Nanobody design against a Paenibacillus TetR/AcrR family regulator

The target is a Paenibacillus protein containing the C-terminal domain of a TetR/AcrR family transcriptional regulator. The site is almost entirely helical, formed mainly by a stretch near the start of the chain and another near its middle, and it mixes hydrophobic, polar and acidic side chains. All structures and binding effects described here are computed predictions, and none is an experimental finding.

Target sequence: MDLVDSLIFEINQKLLPYTNELTGKAKEPQKFIKVLFEVIFQQRNIYKALQSAKFDHVILDCLNEMMLSTAHDKSDENVYRIYFKAGALYNVLLKWIQSDFAKSIDEMTKICLEVYHTPMSQE

Starting nanobody: QVQLVESGGGLVQPGGSLRLSCAASGFFVVWSEMYWVRQAPGKGPEWLSHMEAGDGTTKYTDSVKGRFTISRDNAKNTLYLQMNSLKPDDTAVYYCVARRLTHPGIYYWGQGTQVTVSS

Computed backbone of the complex, before any changes:
């Protein structure tokens, strides 16, 4: 547990400079998303262990909190949109870990940017 | 699990200063609504200061405005209260309080730290 707490704290430290890029809808999230994948990859053996131990939900909690705190639109409806986006990023990240990181960070970033900008989040 | 641990309280003379610290674990102060609350003997809780999640906008109650300053160190996951120009009326137990945006109905409280201002 102490190792898990330290790892999650490190993720937040690395992502702090890029949280302003998430302010509002359709801001420039590419650096945030890319750094997220880089941080996960850098500690990939530990994240594989977290997934095997069913502790990977701490990643989703972190994404939900970051994205909620930086959202410009705090309406109830937008809270659900943020949960949707965080859930999608989390699920794609889990698949990437499961595949033993088969796609490059740049490929994963491109895929997630397409999801992040999906028009249904603008309805 | 969420934890808040206050420190830095003590005995100080009127006109003095103290800096309270609140070390957080299990969540991040930068992403949370953070508060300082005090409770004097025989009185109800007084919500002194608020720091908003994300951008860190600060608010103060009139009784401490200009004398107290809330701040945070996101790298250390720590909230602070700088208290200047202390008065006997500031004698209380001071609590760090957090509200996470993912669980907005839940307030997490520290155990508190005693501040005593005595002439």
């Amino acid at each position: 547990m102490d190792l898990v707490d330290s790892l999650i704290f490190e993720i937040n430290q690395k992502l702090l400079p890029y949280t302003n890029e998430l302010t509002g809808k359709a801001k420039e999230p590419q650096k945030f998303i890319k750094v997220l994948f880089e941080v996960i990859f850098q500690q990939r053996n530990i994240y594989k262990a977290l997934q095997s131990a069913k502790f990977d939900h701490v990643i989703l909690d972190c994404l939900n909190e970051m994205m909620l705190s930086t959202a410009h639109d705090k309406s109830d409806e937008n809270v659900y949109r943020i949960y949707f986006k965080a859930g999608a990023l989390y699920n794609v990240l889990l698949k990437w870990i499961q595949s033993d990181f088969a796609k490059s960070i740049d490929e994963m970033t491109k895929i997630c940017l397409e999801v992040y900008h999906t028009p249904m989040s603008q309805e | 699990q969420v934890q808040l641990v206050e420190s830095g309280g003590g005995l100080v003379q009127p006109g003095g200063s103290l800096r309270l610290s609140c070390a957080a674990s299990g969540f991040f102060v930068v992403w949370s609504e953070m508060y300082w609350v005090r409770q004097a003997p025989g009185k109800g809780p007084e919500w002194l200061s608020h720091m908003e999640a994300g951008d860190g906008t600060t608010k103060y109650t009139d009784s401490v405005k200009g004398r107290f300053t809330i701040s945070r160190d996101n790298a250390k996951n720590t909230l602070y209260l700088q208290m200047n120009s202390l008065k006997p009326d500031d004698t209380a137990v001071y609590y760090c309080v957090a509200r996470r945006l993912t669980h907005p109905g839940i307030y997490y409280w520290g155990q508190g730290t005693q501040v005593t201002v005595s002439s």

Residues are numbered sequentially along each chain, without an antibody numbering scheme. Edits always refer to the binder, and each variant is made from and compared with the running best, initially the starting nanobody.

(1) What the F28S/V30L/R100N variant does to predicted binding, relative to the running best, is reduce it greatly. Beforehand, binder F28 in CDR1 lies against target I8, F9 and N12, binder V30 meets target L16, and binder R100 in CDR3 forms a salt bridge with target E65. The variant cannot be placed reliably on the target. Losing both a ring and a charge pair is a plausible cause, though the edits cannot be separated.

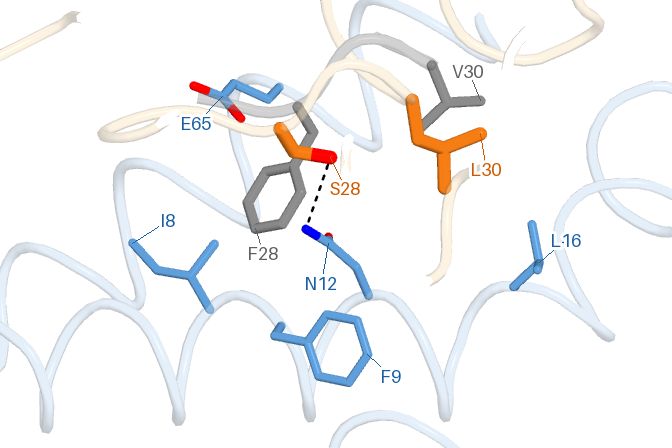
F28S and V30L near target I8, F9, N12 and L16, with old side chains in gray, new ones in orange and target residues in blue. Dashes in these pictures mark polar contacts in a single prediction; some don't hold up in repeat predictions, and the text doesn't count them.

(2) What the CDR1 edit W31L does is reduce predicted binding. The binder's tryptophan hydrogen-bonds to target N12 and covers target L16, T19, E65, M66, S69 and T70, bridging both stretches of the site. With leucine, no dependable pose emerges. Since the edit stands alone, it suggests that a smaller, branched side chain cannot replace a flat ring here.

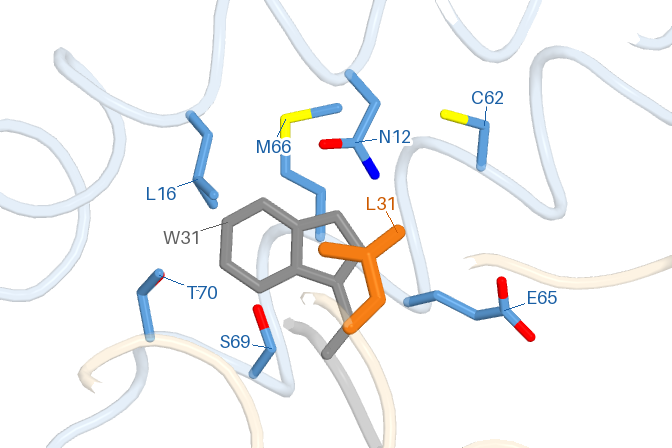
W31L with target N12, L16, E65, M66 and S69.

(3) For F28D/W31R/R100H, the predicted effect on binding is strongly unfavorable. Both CDR1 rings give way to charged groups on a partly hydrophobic surface, and histidine, shorter and mostly neutral, is unlikely to reproduce the binder arginine's salt bridge to target E65. The complex is too uncertain to assign new contacts, and the starting design remains the running best.

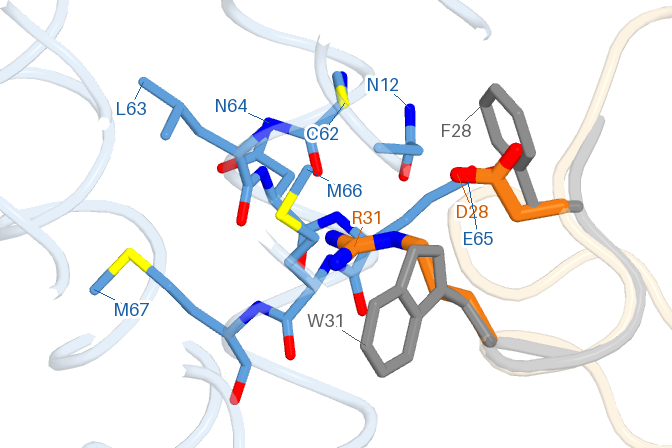
W31R and F28D laid onto the earlier design's pose, with target N12, C62, E65 and M66.

(4) With F28A/W31F/H103F, predicted binding improves. The pose shifts, and binder A28 only grazes target I8. Binder F31 gives up the hydrogen bond to target N12 but reaches target I11 while retaining E65, M66 and S69. CDR3 position 103 has no stable contact before or after. Elsewhere, binder T102 gains a hydrogen bond to target E65, binder framework residue N74 gains a backbone hydrogen bond to target N12, and binder Q1 meets target M1. Smaller CDR1 side chains may let the binder settle differently, although no single edit can be credited. All three are carried forward.

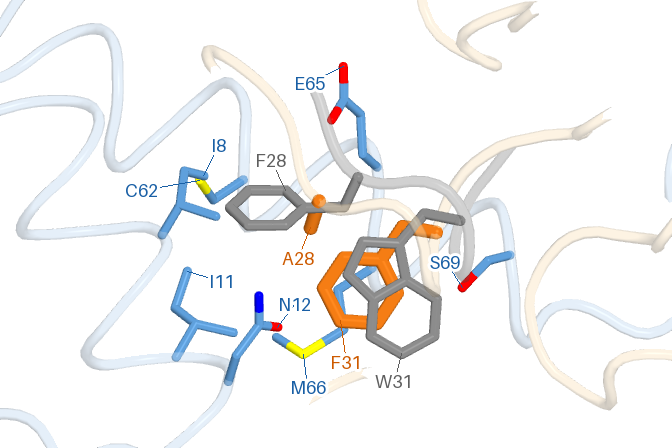
W31F and F28A with target I8, I11, N12, E65, M66 and S69.

(5) What the G26Q variant does to modelled binding is improve it greatly. Glycine at this CDR1 position offers only a backbone hydrogen bond to target D5. Glutamine keeps that bond, adds hydrogen bonds to target D2 and D5, and rests against target V4. Its amide is a natural donor to carboxylates, which probably outweighs the lost contact between binder Q1 and target M1. Q26 joins the running best.

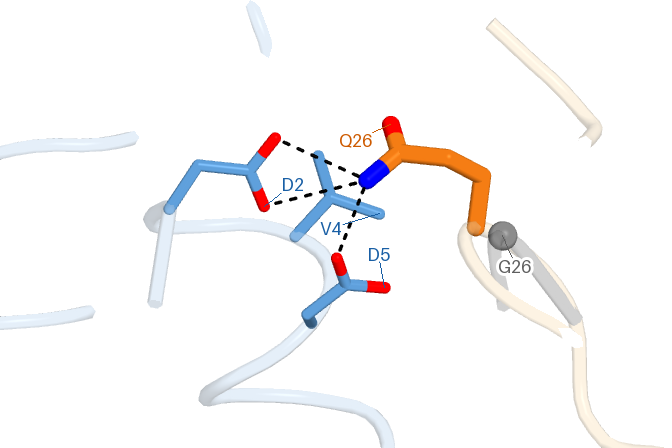
G26Q with target D2, V4 and D5.

(6) What F103R/G105D does is boost predicted binding. Neither CDR3 position touches the target consistently, before or after, so the contacts do not explain the gain. An indirect effect on loop conformation is conceivable. Both edits are kept, and this variant becomes the running best.

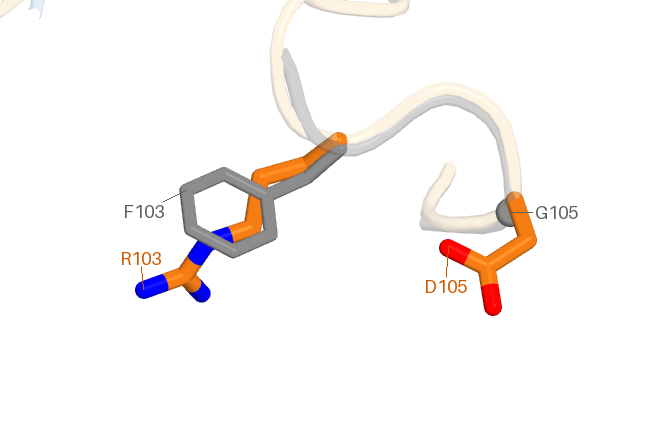
F103R and G105D, with no target residue close enough to be drawn.

(7) For F27I/L101M, the expected effect on binding is unfavorable. In CDR1, isoleucine brushes target I8 as lightly as phenylalanine does. In CDR3, methionine meets target L68 and S69, just as leucine does. These unchanged partners leave the decline unexplained, and neither edit is kept.

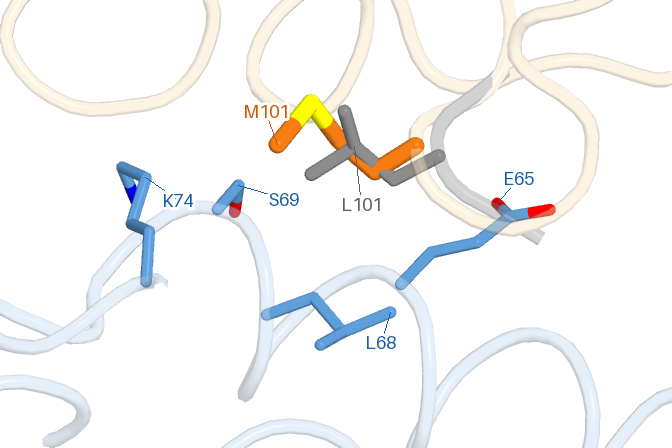
L101M with target E65, L68, S69 and K74.

(8) With A28F/F31Y, predicted binding suffers. The ring restored at binder position 28 extends its reach from target I8 to I11, N12 and C62. Meanwhile binder Y31 loses target I11 and picks up T19, keeping L16, E65, M66 and S69. The two rings may compete for the space near target I11, or the added hydroxyl may suit it poorly. Touching more of the target does not in itself improve the prediction, and the variant is dropped.

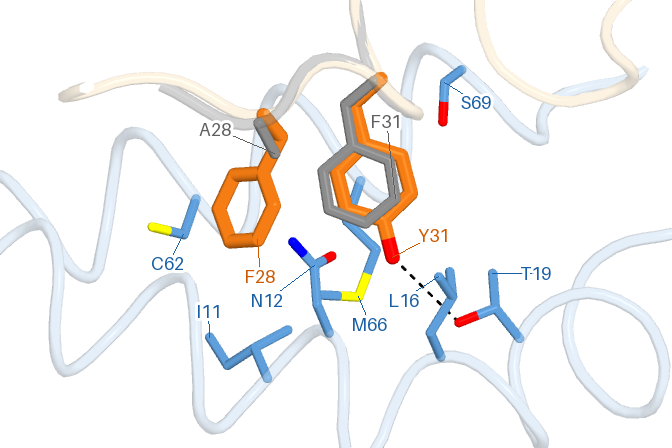
F31Y and A28F with target I11, N12, L16, T19, C62 and M66.

(9) What the F27Y/F31Y/L101V variant does to predicted binding is reduce it sharply. Binder Y27 loses the faint contact with target I8, while V101 still reaches target L68 and S69. Binder Y31 holds target M66 and S69 and gains N12, but leaves I11, L16 and E65. Binder Q26 trades packing on target V4 for D5, and binder N77 meets target F9. Binder N74 loses its bond to target N12, and binder R100 no longer packs against target E65. This suggests a broadly disturbed fit, and the edits are discarded.

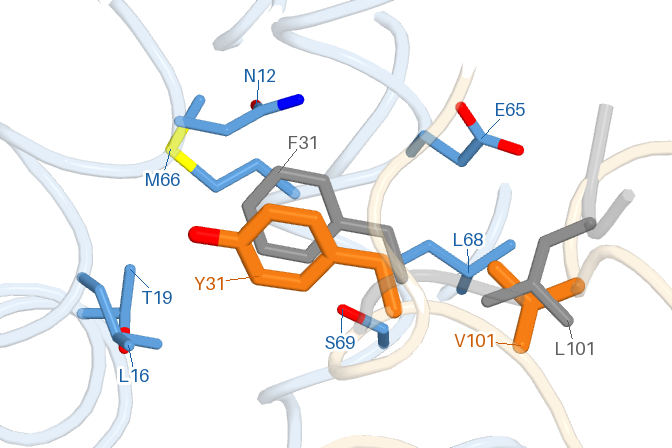
F31Y and L101V with target N12, L16, E65, M66, L68 and S69.

(10) What Q26G/A28F/F31Y does is lower modelled binding substantially. The pose moves, and binder G26 holds none of the glutamine's contacts with target D2, V4 and D5. Binder F28 spreads over target I8, F9 and N12, while Y31 again misses target I11. Binder N74 loses target N12 and L16, and binder R100 loses its packing against target E65. The variant differs from variant 8 only by Q26G and falls further, supporting the inference that the glutamine anchors this end of the interface. It is not kept.

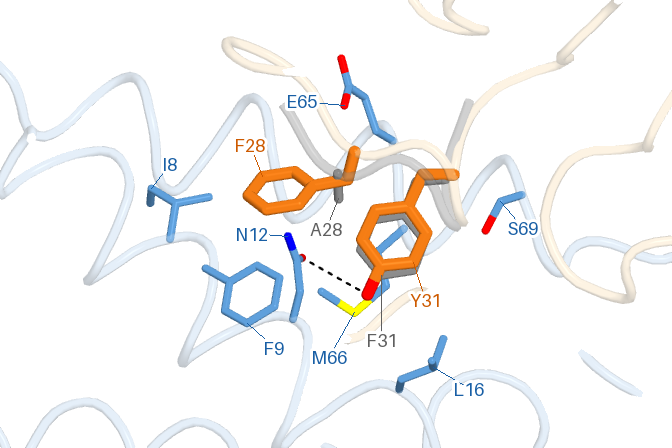
F31Y and A28F with target I8, F9, N12, L16, M66 and S69.

(11) For G54E/T102P, the predicted effect on binding is highly unfavorable. In the running best, binder G54 in CDR2 just reaches target S69, and binder T102 in CDR3 both hydrogen-bonds to and lies against target E65. The variant yields no trustworthy pose and is set aside. Proline cannot donate a hydrogen bond and constrains the loop, while glutamate brings bulk and negative charge toward an acidic site. Either could be responsible.

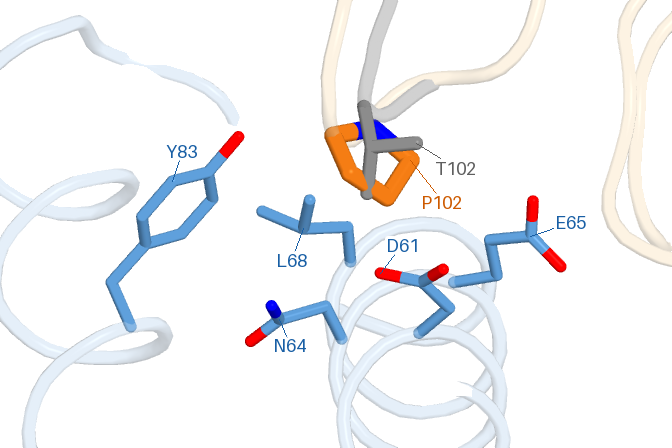
T102P with target D61, N64, E65, L68 and Y83.

(12) With F31I/T102N, expected binding suffers badly. The edits remove the binder's ring from target I11, L16, E65, M66 and S69 and alter its hydrogen-bonding partner for target E65. No reliable arrangement is found, and the running best stands. The result echoes leucine at position 31, although the asparagine may also contribute.

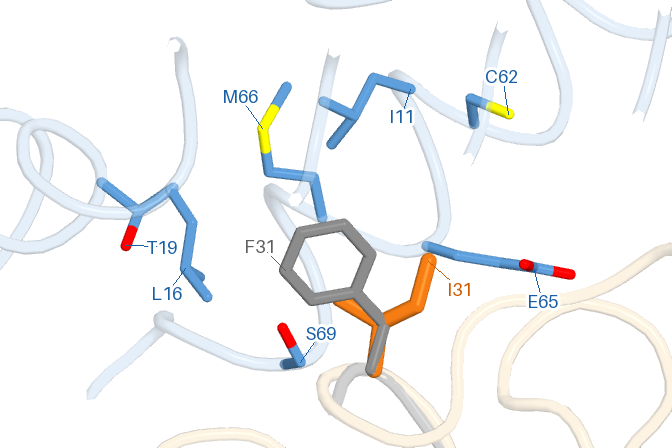
F31I laid onto the earlier design's pose, with target I11, L16, E65, M66 and S69.

(13) What the R100K/T102N variant does to predicted binding is reduce it markedly. Binder K100 preserves both the salt bridge and the packing with target E65. Binder N102 still touches that glutamate, but its hydrogen bond goes to target D61 instead. The geometry around target E65 may therefore matter as well as charge, though the edits are not tested separately. Neither is retained.

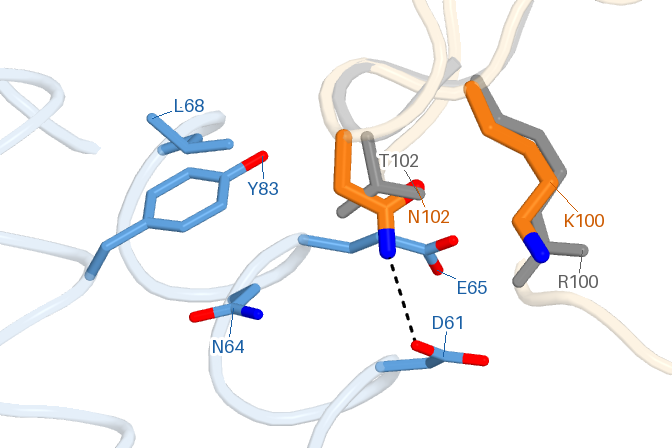
T102N and R100K with target D61, N64 and E65.

(14) What A28W/V30I/F31I does is weaken computed binding severely. These CDR1 edits put a very large ring where alanine meets target I8, enlarge the valine against target L16, and remove the ring that reaches target M66. The variant has no well-defined pose and is dropped. Crowding at binder position 28 and poor filling at 31 are both plausible causes.

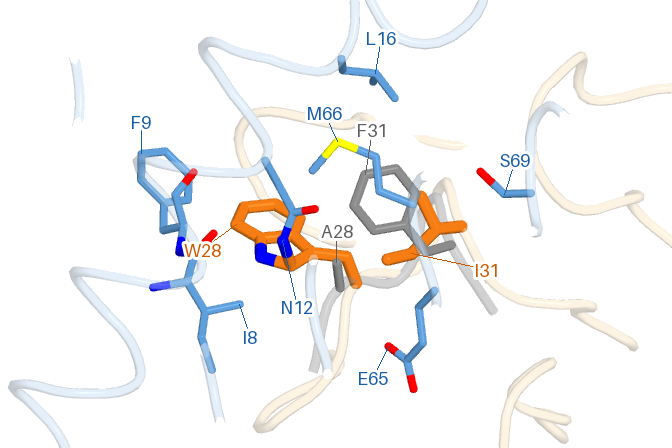
F31I and A28W with target I8, F9, N12, L16 and M66.

(15) For Q26R/F27L/F31W, the predicted effect on binding is strongly unfavorable. Binder R26 keeps target V4 and the backbone bond to D5, and forms a salt bridge with D5, but loses the glutamine's other hydrogen bonds, including that to target D2. Binder L27 slips away from target I8. Binder W31 recovers its hydrogen bond to target N12 and its reach to T19 and T70, yet gives up I11. Binder V30 also loses target L16, and binder N74 its bond to target N12. The bulkier ring may displace these neighbors, but its share of the decline is unknown. The edits are not kept.

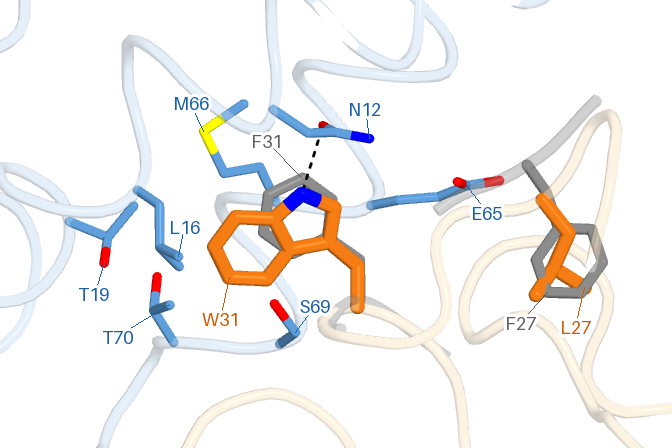
F31W and F27L with target N12, L16, T19, E65, M66 and T70.

The best design overall is variant 6, carrying G26Q/F28A/W31F/H103R/G105D. It is predicted to bind far better than the starting nanobody, and its interface is modelled with confidence.

Final sequence: QVQLVESGGGLVQPGGSLRLSCAASQFAVVFSEMYWVRQAPGKGPEWLSHMEAGDGTTKYTDSVKGRFTISRDNAKNTLYLQMNSLKPDDTAVYYCVARRLTRPDIYYWGQGTQVTVSS

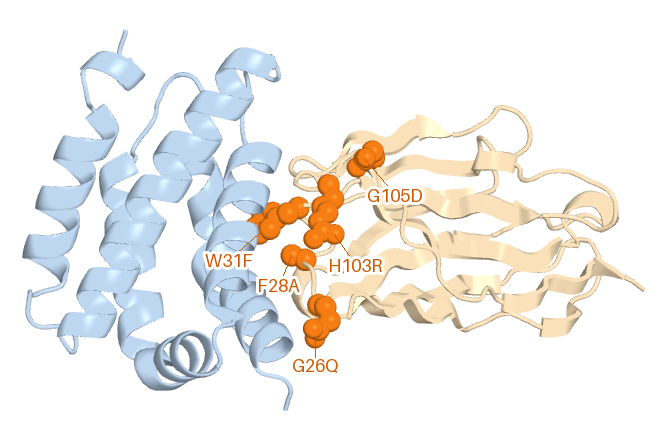
The final complex, with the target in pale blue, the binder in pale orange and side chains that differ from the start as orange spheres.

Against this target, the predictions favor a binder that holds three neighboring areas. At target D2, V4 and D5, they favor a hydrogen-bonding amide, glutamine at binder position 26, the clearest gain from a single edit. Across target I8, I11, L16 and M66, they favor an aromatic ring at binder position 31, with phenylalanine beside a small A28 and V30 as the best combination tried, supported by framework N74 at target N12 and L16. Around target E65, they favor the positive charge of binder R100 and the hydrogen bond from T102, with hydrophobic L101 against target L68 and S69. Binder R103 and D105 are favored as a pair, without any direct contact to explain why.

The predictions argue against glycine at binder position 26 and against non-aromatic residues at 31, which never give a dependable pose. Later variants with tyrosine or tryptophan at 31, a ring at 28, or replacements at 27 and 100 to 102 also fare worse, but these edits always come in combination, so each warning is less certain.